A glutamate on a strand of the target, a thioesterase domain-containing protein, lay surrounded by side chains from two loops of a nanobody. All structures and binding outcomes described here were computed, and none was measured.

Target sequence: MNAEYPHWQTVPLRWKDNDVYGHVNNVVHYSVMDTVINTWLIERGRLDIETGEVIGLCVESQCKYHASVSFPGELEVGLRVGHLGRSSVRYEVGMYSKETVIAEGHFVHVFVDRESRRPVPVEGLLRSALEELRTGLG

Starting nanobody, numbered sequentially rather than by an antibody scheme: QVQLVESGGGLVRPGGSLRLSCAASGSIFELLYLGWYRQAPGKQRELVARIAPSGWTQYADSVKGRFTISRDNAKNAVYLQMNSLKPEDTAVYYCNAIEIGDDVHFYWGQGTQVTVSS

A model of the two together, with the target as the first chain:
Amino acid sequence: MNAEYPHWQTVPLRWKDNDVYGHVNNVVHYSVMDTVINTWLIERGRLDIETGEVIGLCVESQCKYHASVSFPGELEVGLRVGHLGRSSVRYEVGMYSKETVIAEGHFVHVFVDRESRRPVPVEGLLRSALEELRTGLG
Amino acid sequence: QVQLVESGGGLVRPGGSLRLSCAASGSIFELLYLGWYRQAPGKQRELVARIAPSGWTQYADSVKGRFTISRDNAKNAVYLQMNSLKPEDTAVYYCNAIEIGDDVHFYWGQGTQVTVSS
Repeated sequence: MNAEYPHWQTVPLRWKDNDVYGHVNNVVHYSVMDTVINTWLIERGRLDIETGEVIGLCVESQCKYHASVSFPGELEVGLRVGHLGRSSVRYEVGMYSKETVIAEGHFVHVFVDRESRRPVPVEGLLRSALEELRTGLG
Repeated sequence: QVQLVESGGGLVRPGGSLRLSCAASGSIFELLYLGWYRQAPGKQRELVARIAPSGWTQYADSVKGRFTISRDNAKNAVYLQMNSLKPEDTAVYYCNAIEIGDDVHFYWGQGTQVTVSS
């Protein structure tokens, strides 16, 4: 794993992830990246996705595909924050198989109140967790 | 402050088409995240479609393949082309803009009525 990302998560490939041509579908790449982001928010940031007042609204995501990968195997997914605003976050994600870059992408979240859907500031443990993902402190 | 004005709503028969327009002013348009939401009587407002500054789009499952969102940065306008309209599409449609900087601001239009009935 390279040192570009402060956080890494291993994600096993599944039999069903292969398409009819024997390669992982790009829908799966988005799903894996999304899962890694939300795992961090829930576990480290203590985001209560079921009943909490704050939710993350995804307003953009993009992926660039570099190489094919197939079951069986594992993906190493790196996560960092490229921009952290008062109510917004840009996540940058790298997906690797045996140190080969498979895909790179980004997601933009706006944190909003669940009921009103108005932007709210990122504070507390959630903010601390996102600050841990920033690179180049300064 | 962003101002949004919708147009293009009306009454249409099932299977018909409408094109909604939303004119935006008061910000750098090409940096806005633009979208359309709808609200039927007695229901919550729901996302219909969104388009990012990059051109990335998102659609509600109920409208995929029938509706197309687009933006024209030269005209400061966002559009929703609605084809194969169904009675279930009847709602007030709202233009939405999200301005992201250090702070995030949401802006809404006043809405335009779309009614699909025979």

That glutamate, Glu60, met the binder's Tyr33 from CDR1 and Ala52, Ser54 and Trp56 from CDR2. The binder's CDR3 covered a nonpolar patch formed by target Leu57, Val110 and Pro119, and reached the loop bearing target Arg86.

In the first round, Gln58→Ile in CDR2 was predicted to be unfavorable for binding. The glutamine had only grazed target Cys58, and the variant could not be placed reliably on the target. So slight a contact did not explain the loss, and glutamine stayed.

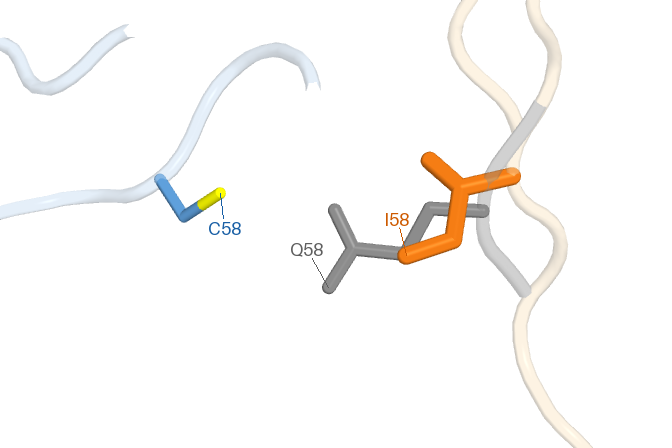
Gln58→Ile beside target Cys58, with the old side chain in gray, the new one in orange and the target in blue. In every panel, a dashed line is a polar contact in that particular model; the discussion ignores those that don't recur across predictions.

With Ser54→Lys, also in CDR2, predicted binding stayed put. The serine had hydrogen-bonded to target Glu60 and Gln62, whereas the lysine found no lasting partner despite the nearby negative charge. The serine's bonds therefore seemed dispensable, but the replacement offered no gain and was set aside.

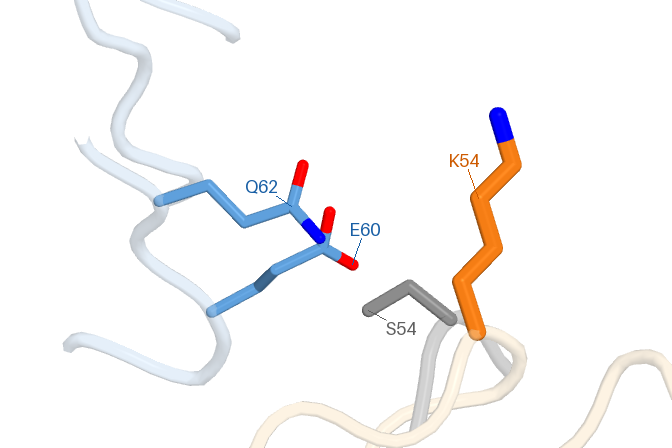
Ser54→Lys with target Glu60 and Gln62.

The next change was Phe106→Met in CDR3, and the modelled hold on the target became tighter. The ring had rested against target Leu57, Val110 and Pro119, while methionine kept only Pro119. A flexible chain may have fitted more comfortably, although the contacts alone did not account for the gain. Met106 was carried forward.

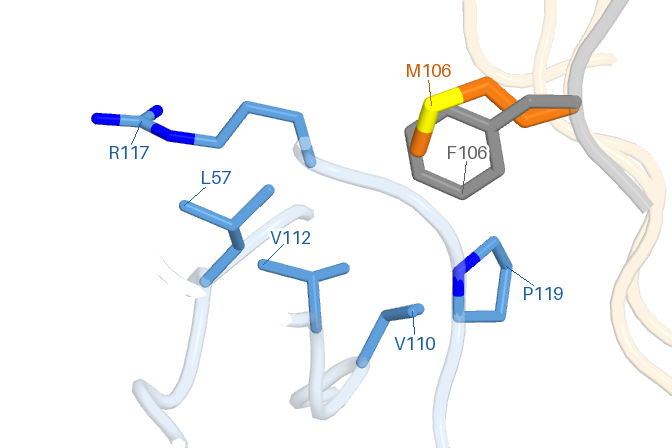
Phe106→Met among target Leu57, Val110, Val112, Arg117 and Pro119.

The Gly101→Phe variant was expected to bind far more weakly than the best design so far. This CDR3 glycine had brushed target His83, and with phenylalanine no dependable binding arrangement emerged. The loop probably needed either the small size of glycine or its unusual backbone freedom, and glycine was retained.

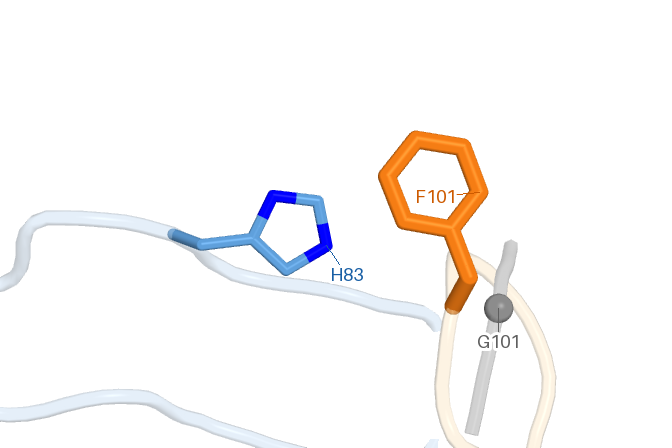
Gly101→Phe near target His83.

Tyr33→Asn in CDR1 was computed to be neutral for binding. Tyrosine had lain against target Val59 and Glu60 and hydrogen-bonded to the latter. Asparagine bonded instead to the Val59 backbone, while binder Ser54 lost its bond to Glu60. The new bond may have offset these losses, and Tyr33 remained.

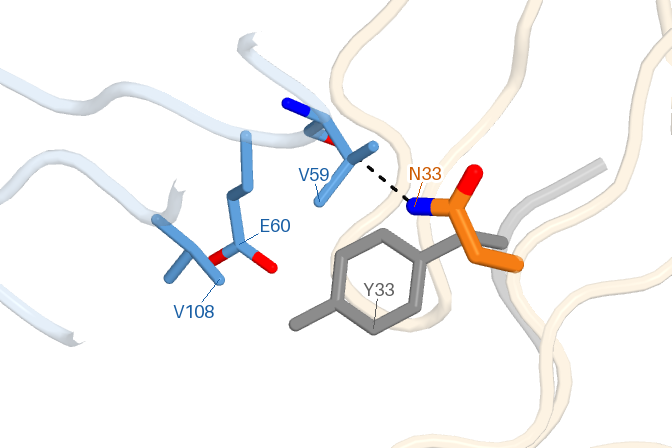
Tyr33→Asn with target Val59, Glu60 and Val108.

When the binder took on Val104→Ala in CDR3, the predicted result was a loss of binding. Valine had nestled against target Ser87, Val110 and Pro119, and the variant's position on the target was uncertain. A lone methyl group was presumably too small for that space, so valine was kept.

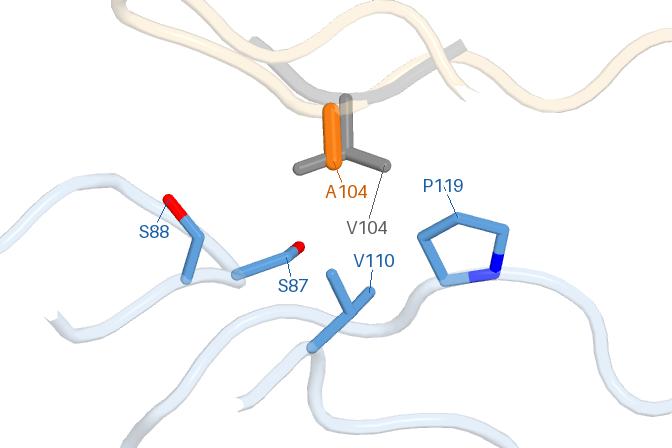
Val104→Ala with target Ser87, Ser88, Val110 and Pro119.

With Asp102→Arg in CDR3, computed binding went down. The aspartate had made only glancing contact with target Gly85 and Arg86, and the arginine variant had no well-defined placement. Repulsion from Arg86 was a plausible cause, and the replacement was dropped.

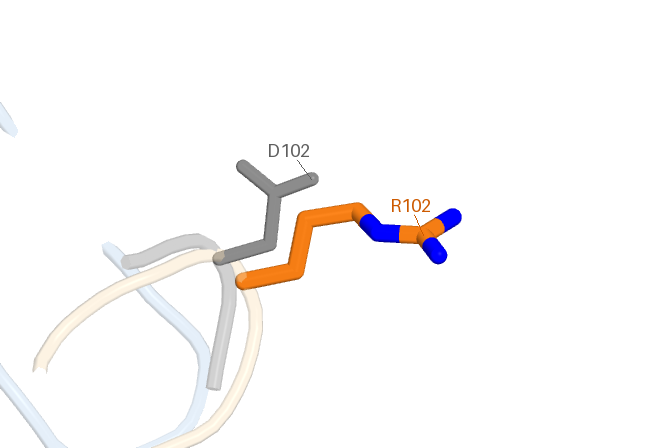
Asp102→Arg in the binder, with no target residue close enough to be drawn.

The change Ala52→Gly in CDR2 made the modelled hold much looser. Alanine's methyl group had pressed against target Glu60, and without it the complex could not be modelled with confidence. Glycine may have both opened a gap and made the loop too mobile. Alanine stayed.

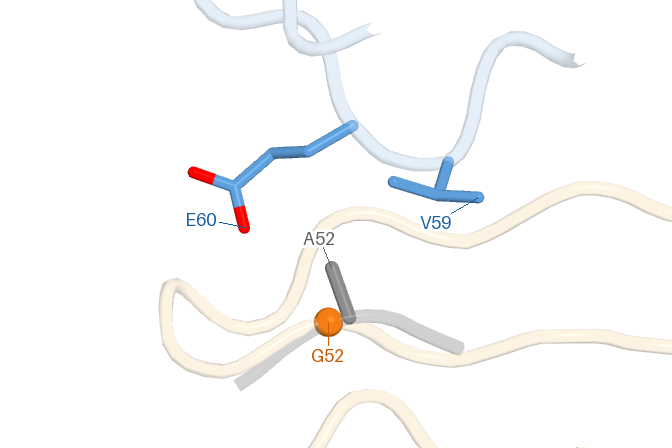
Ala52→Gly beside target Val59 and Glu60.

Compared with the best design so far, the Ile100→Gly variant was expected to bind much more weakly. This CDR3 isoleucine had leaned on target Val110, and its removal left no trustworthy pose. Burying nonpolar side chains together shields them from water, a benefit probably forfeited here. Isoleucine was retained.

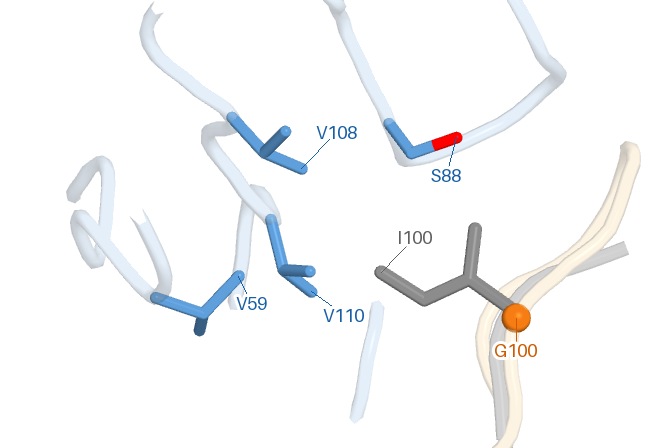
Ile100→Gly, laid onto the earlier design's pose, with target Val59, Ser88, Val108 and Val110.

Ser54→Asn was predicted to be favorable for binding. The serine's hydrogen bond to target Glu60 gave way to packing against the same residue, and binder Trp56 lost its bond to the backbone of target Ser61. Since lysine had been neutral, the gain perhaps reflected how well a medium-sized side chain fitted against Glu60. Asn54 joined Met106 in the best design so far.

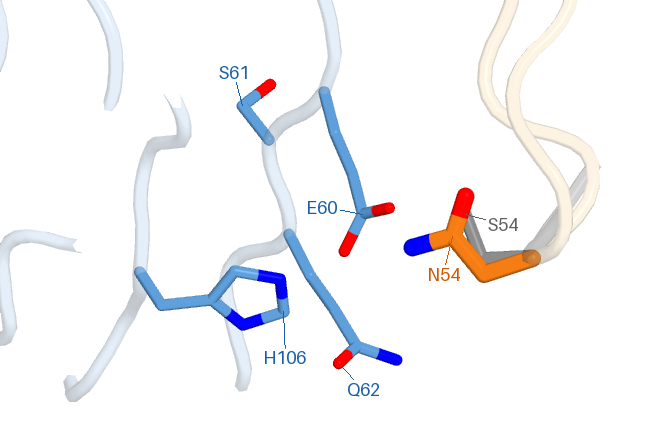
Ser54→Asn with target Glu60, Ser61, Gln62 and His106.

In the round that tested Asp102→Glu, predicted binding held level. Both residues made the same main-chain hydrogen bond with the backbone of target Arg86. Taken with the arginine result, this suggested that a longer side chain was acceptable if it stayed acidic. Aspartate remained.

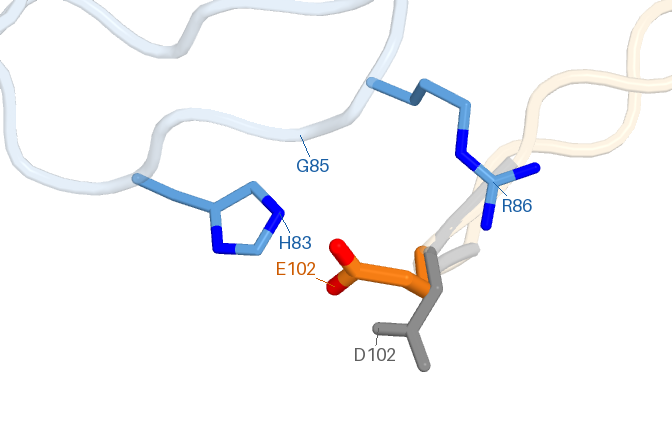
Asp102→Glu with target His83, Gly85 and Arg86.

The change Trp56→Phe in CDR2 left the modelled hold neither tighter nor looser. Tryptophan had spanned target Cys58 through Ser61 and hydrogen-bonded to Ser61. The smaller ring covered only Glu60 and Ser61, but binder Gln58 gained a bond to the Cys58 backbone, possibly in compensation. Tryptophan was kept.

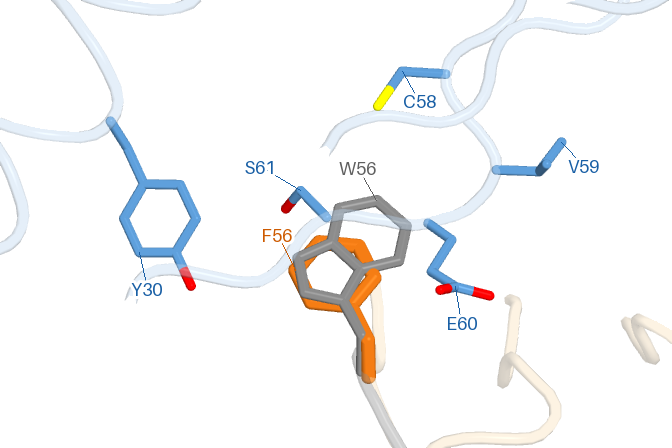
Trp56→Phe with target Tyr30 and Cys58 through Ser61.

When the binder took on Ile98→Met in CDR3, the computed result was an improvement in binding. Isoleucine had scarcely reached target Val59 and Val110, whereas the longer methionine settled against Val59. Hydrogen bonds also appeared from binder Arg50 to the target Cys58 backbone, from the binder Gly101 backbone to target Ser88, and from binder Asp102 to target His83. The loops seemed better seated, and Met98 was adopted.

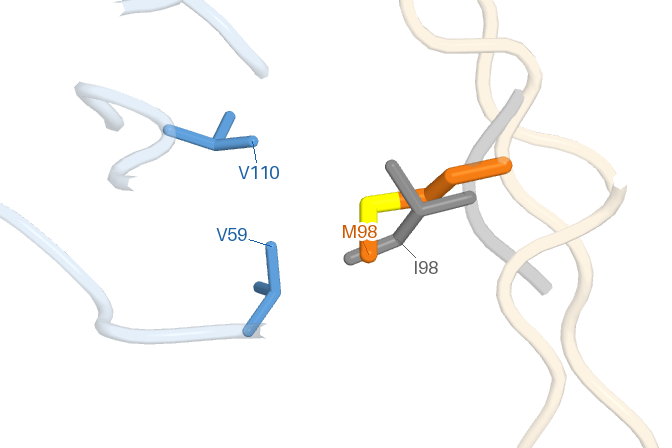
Ile98→Met with target Val59 and Val110.

The Leu31→Asp variant was expected to bind more tightly than the best design so far. Neither residue at this CDR1 position made persistent contact with the target, so the contacts offered no explanation. Asp31 was carried forward.

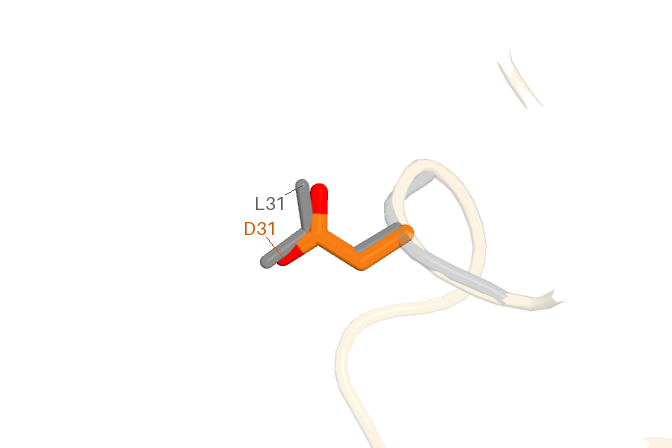
Leu31→Asp in the binder, with no target residue near enough to be shown.

Val104→Ala, repeated in this newer background, was predicted to be unfavorable for binding. Alanine kept target Pro119 but lost Ser87 and Val110. Binder Met98 shifted from target Val59 to Val110, binder Gly101 lost its bond to target Ser88, and the salt bridge from binder Asp103 to target Arg86 became simple packing. Valine apparently braced much of CDR3, and it stayed.

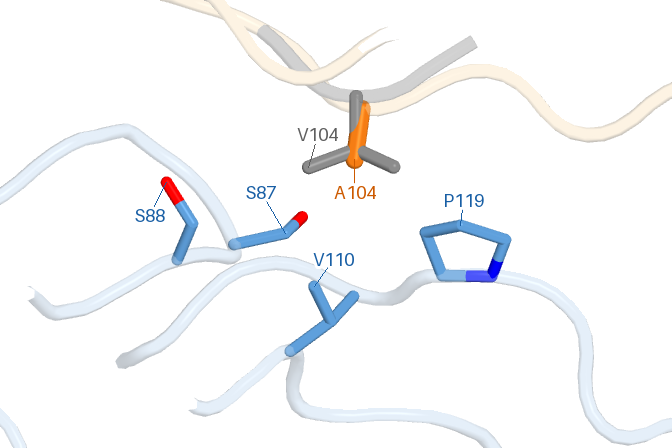
Val104→Ala in the newer background, with target Ser87, Ser88, Val110 and Pro119.

With Trp56→Glu, modelled binding went down. Glutamate still hydrogen-bonded to target Ser61, and binder Gln58 gained a bond to the target Cys58 backbone, but the ring's packing along the strand vanished. Because phenylalanine had been tolerated, an aromatic face seemed more valuable than the Ser61 bond. The replacement was discarded.

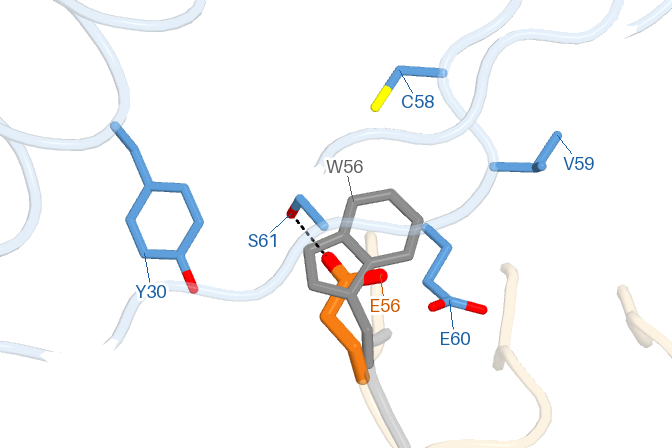
Trp56→Glu with target Tyr30 and Cys58 through Ser61.

The next change was Ile100→Pro, and the predicted hold became far looser. Proline gave up target Val110 and found no stable contact, while binder Gly101 and Val104 lost target Ser88 and Ser87, respectively. Flexible glycine and rigid proline had fared alike, pointing to the missing isoleucine side chain as the likely cause. Ile100 remained.

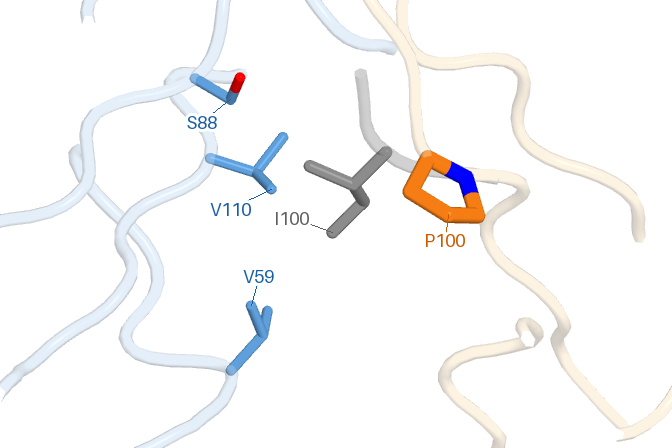
Ile100→Pro with target Val59, Ser88 and Val110.

When the binder took on Pro53→Tyr in CDR2, the computed result was a loss of binding. Proline had only skimmed target Glu60, tyrosine made no consistent contact, and binder Gly101 lost its bond to target Ser88. Proline may have served mainly to shape its loop, and it was kept.

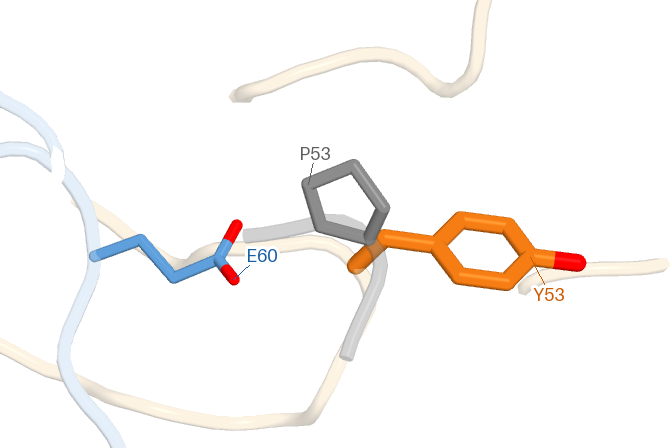
Pro53→Tyr near target Glu60.

The best design overall combined Leu31→Asp, Ser54→Asn, Ile98→Met and Phe106→Met. It was predicted to bind far better than the starting nanobody, with a confidently modelled interface.

Final sequence: QVQLVESGGGLVRPGGSLRLSCAASGSIFEDLYLGWYRQAPGKQRELVARIAPNGWTQYADSVKGRFTISRDNAKNAVYLQMNSLKPEDTAVYYCNAMEIGDDVHMYWGQGTQVTVSS

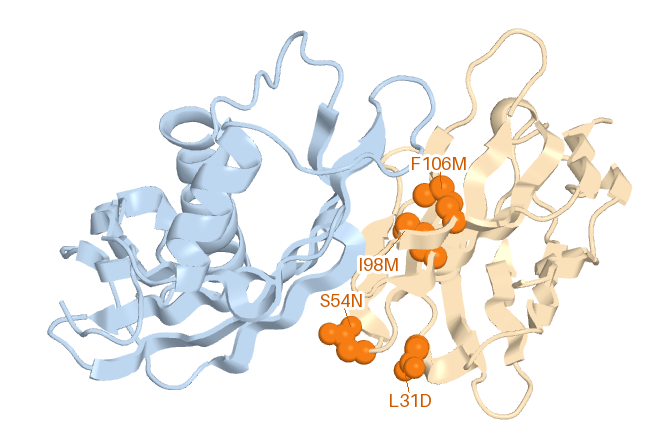
The whole final complex, with the target in pale blue, the binder in pale orange and the side chains that differ from the start as orange spheres.

Along the target strand bearing Glu60, the predictions favored close packing by the binder: alanine at 52, asparagine at 54 and an aromatic ring at 56, with Pro53 left in place. Individual hydrogen bonds there could be traded, and position 33 accepted tyrosine or asparagine. Against target Val59, Val110 and Pro119, they favored nonpolar side chains, namely branched Ile100 and Val104 and flexible methionines at 98 and 106. Near target Arg86, they favored binder Gly101 and an acidic residue at 102, alongside the salt bridge from Asp103. Binder Asp31 was preferred for no evident reason.

The predictions argued most strongly against stripping the side chain from binder position 52, placing glycine or proline at 100, or putting a bulky ring at 101. They also disfavored shrinking Val104 and introducing glutamate at 56, arginine at 102, isoleucine at 58 or tyrosine at 53.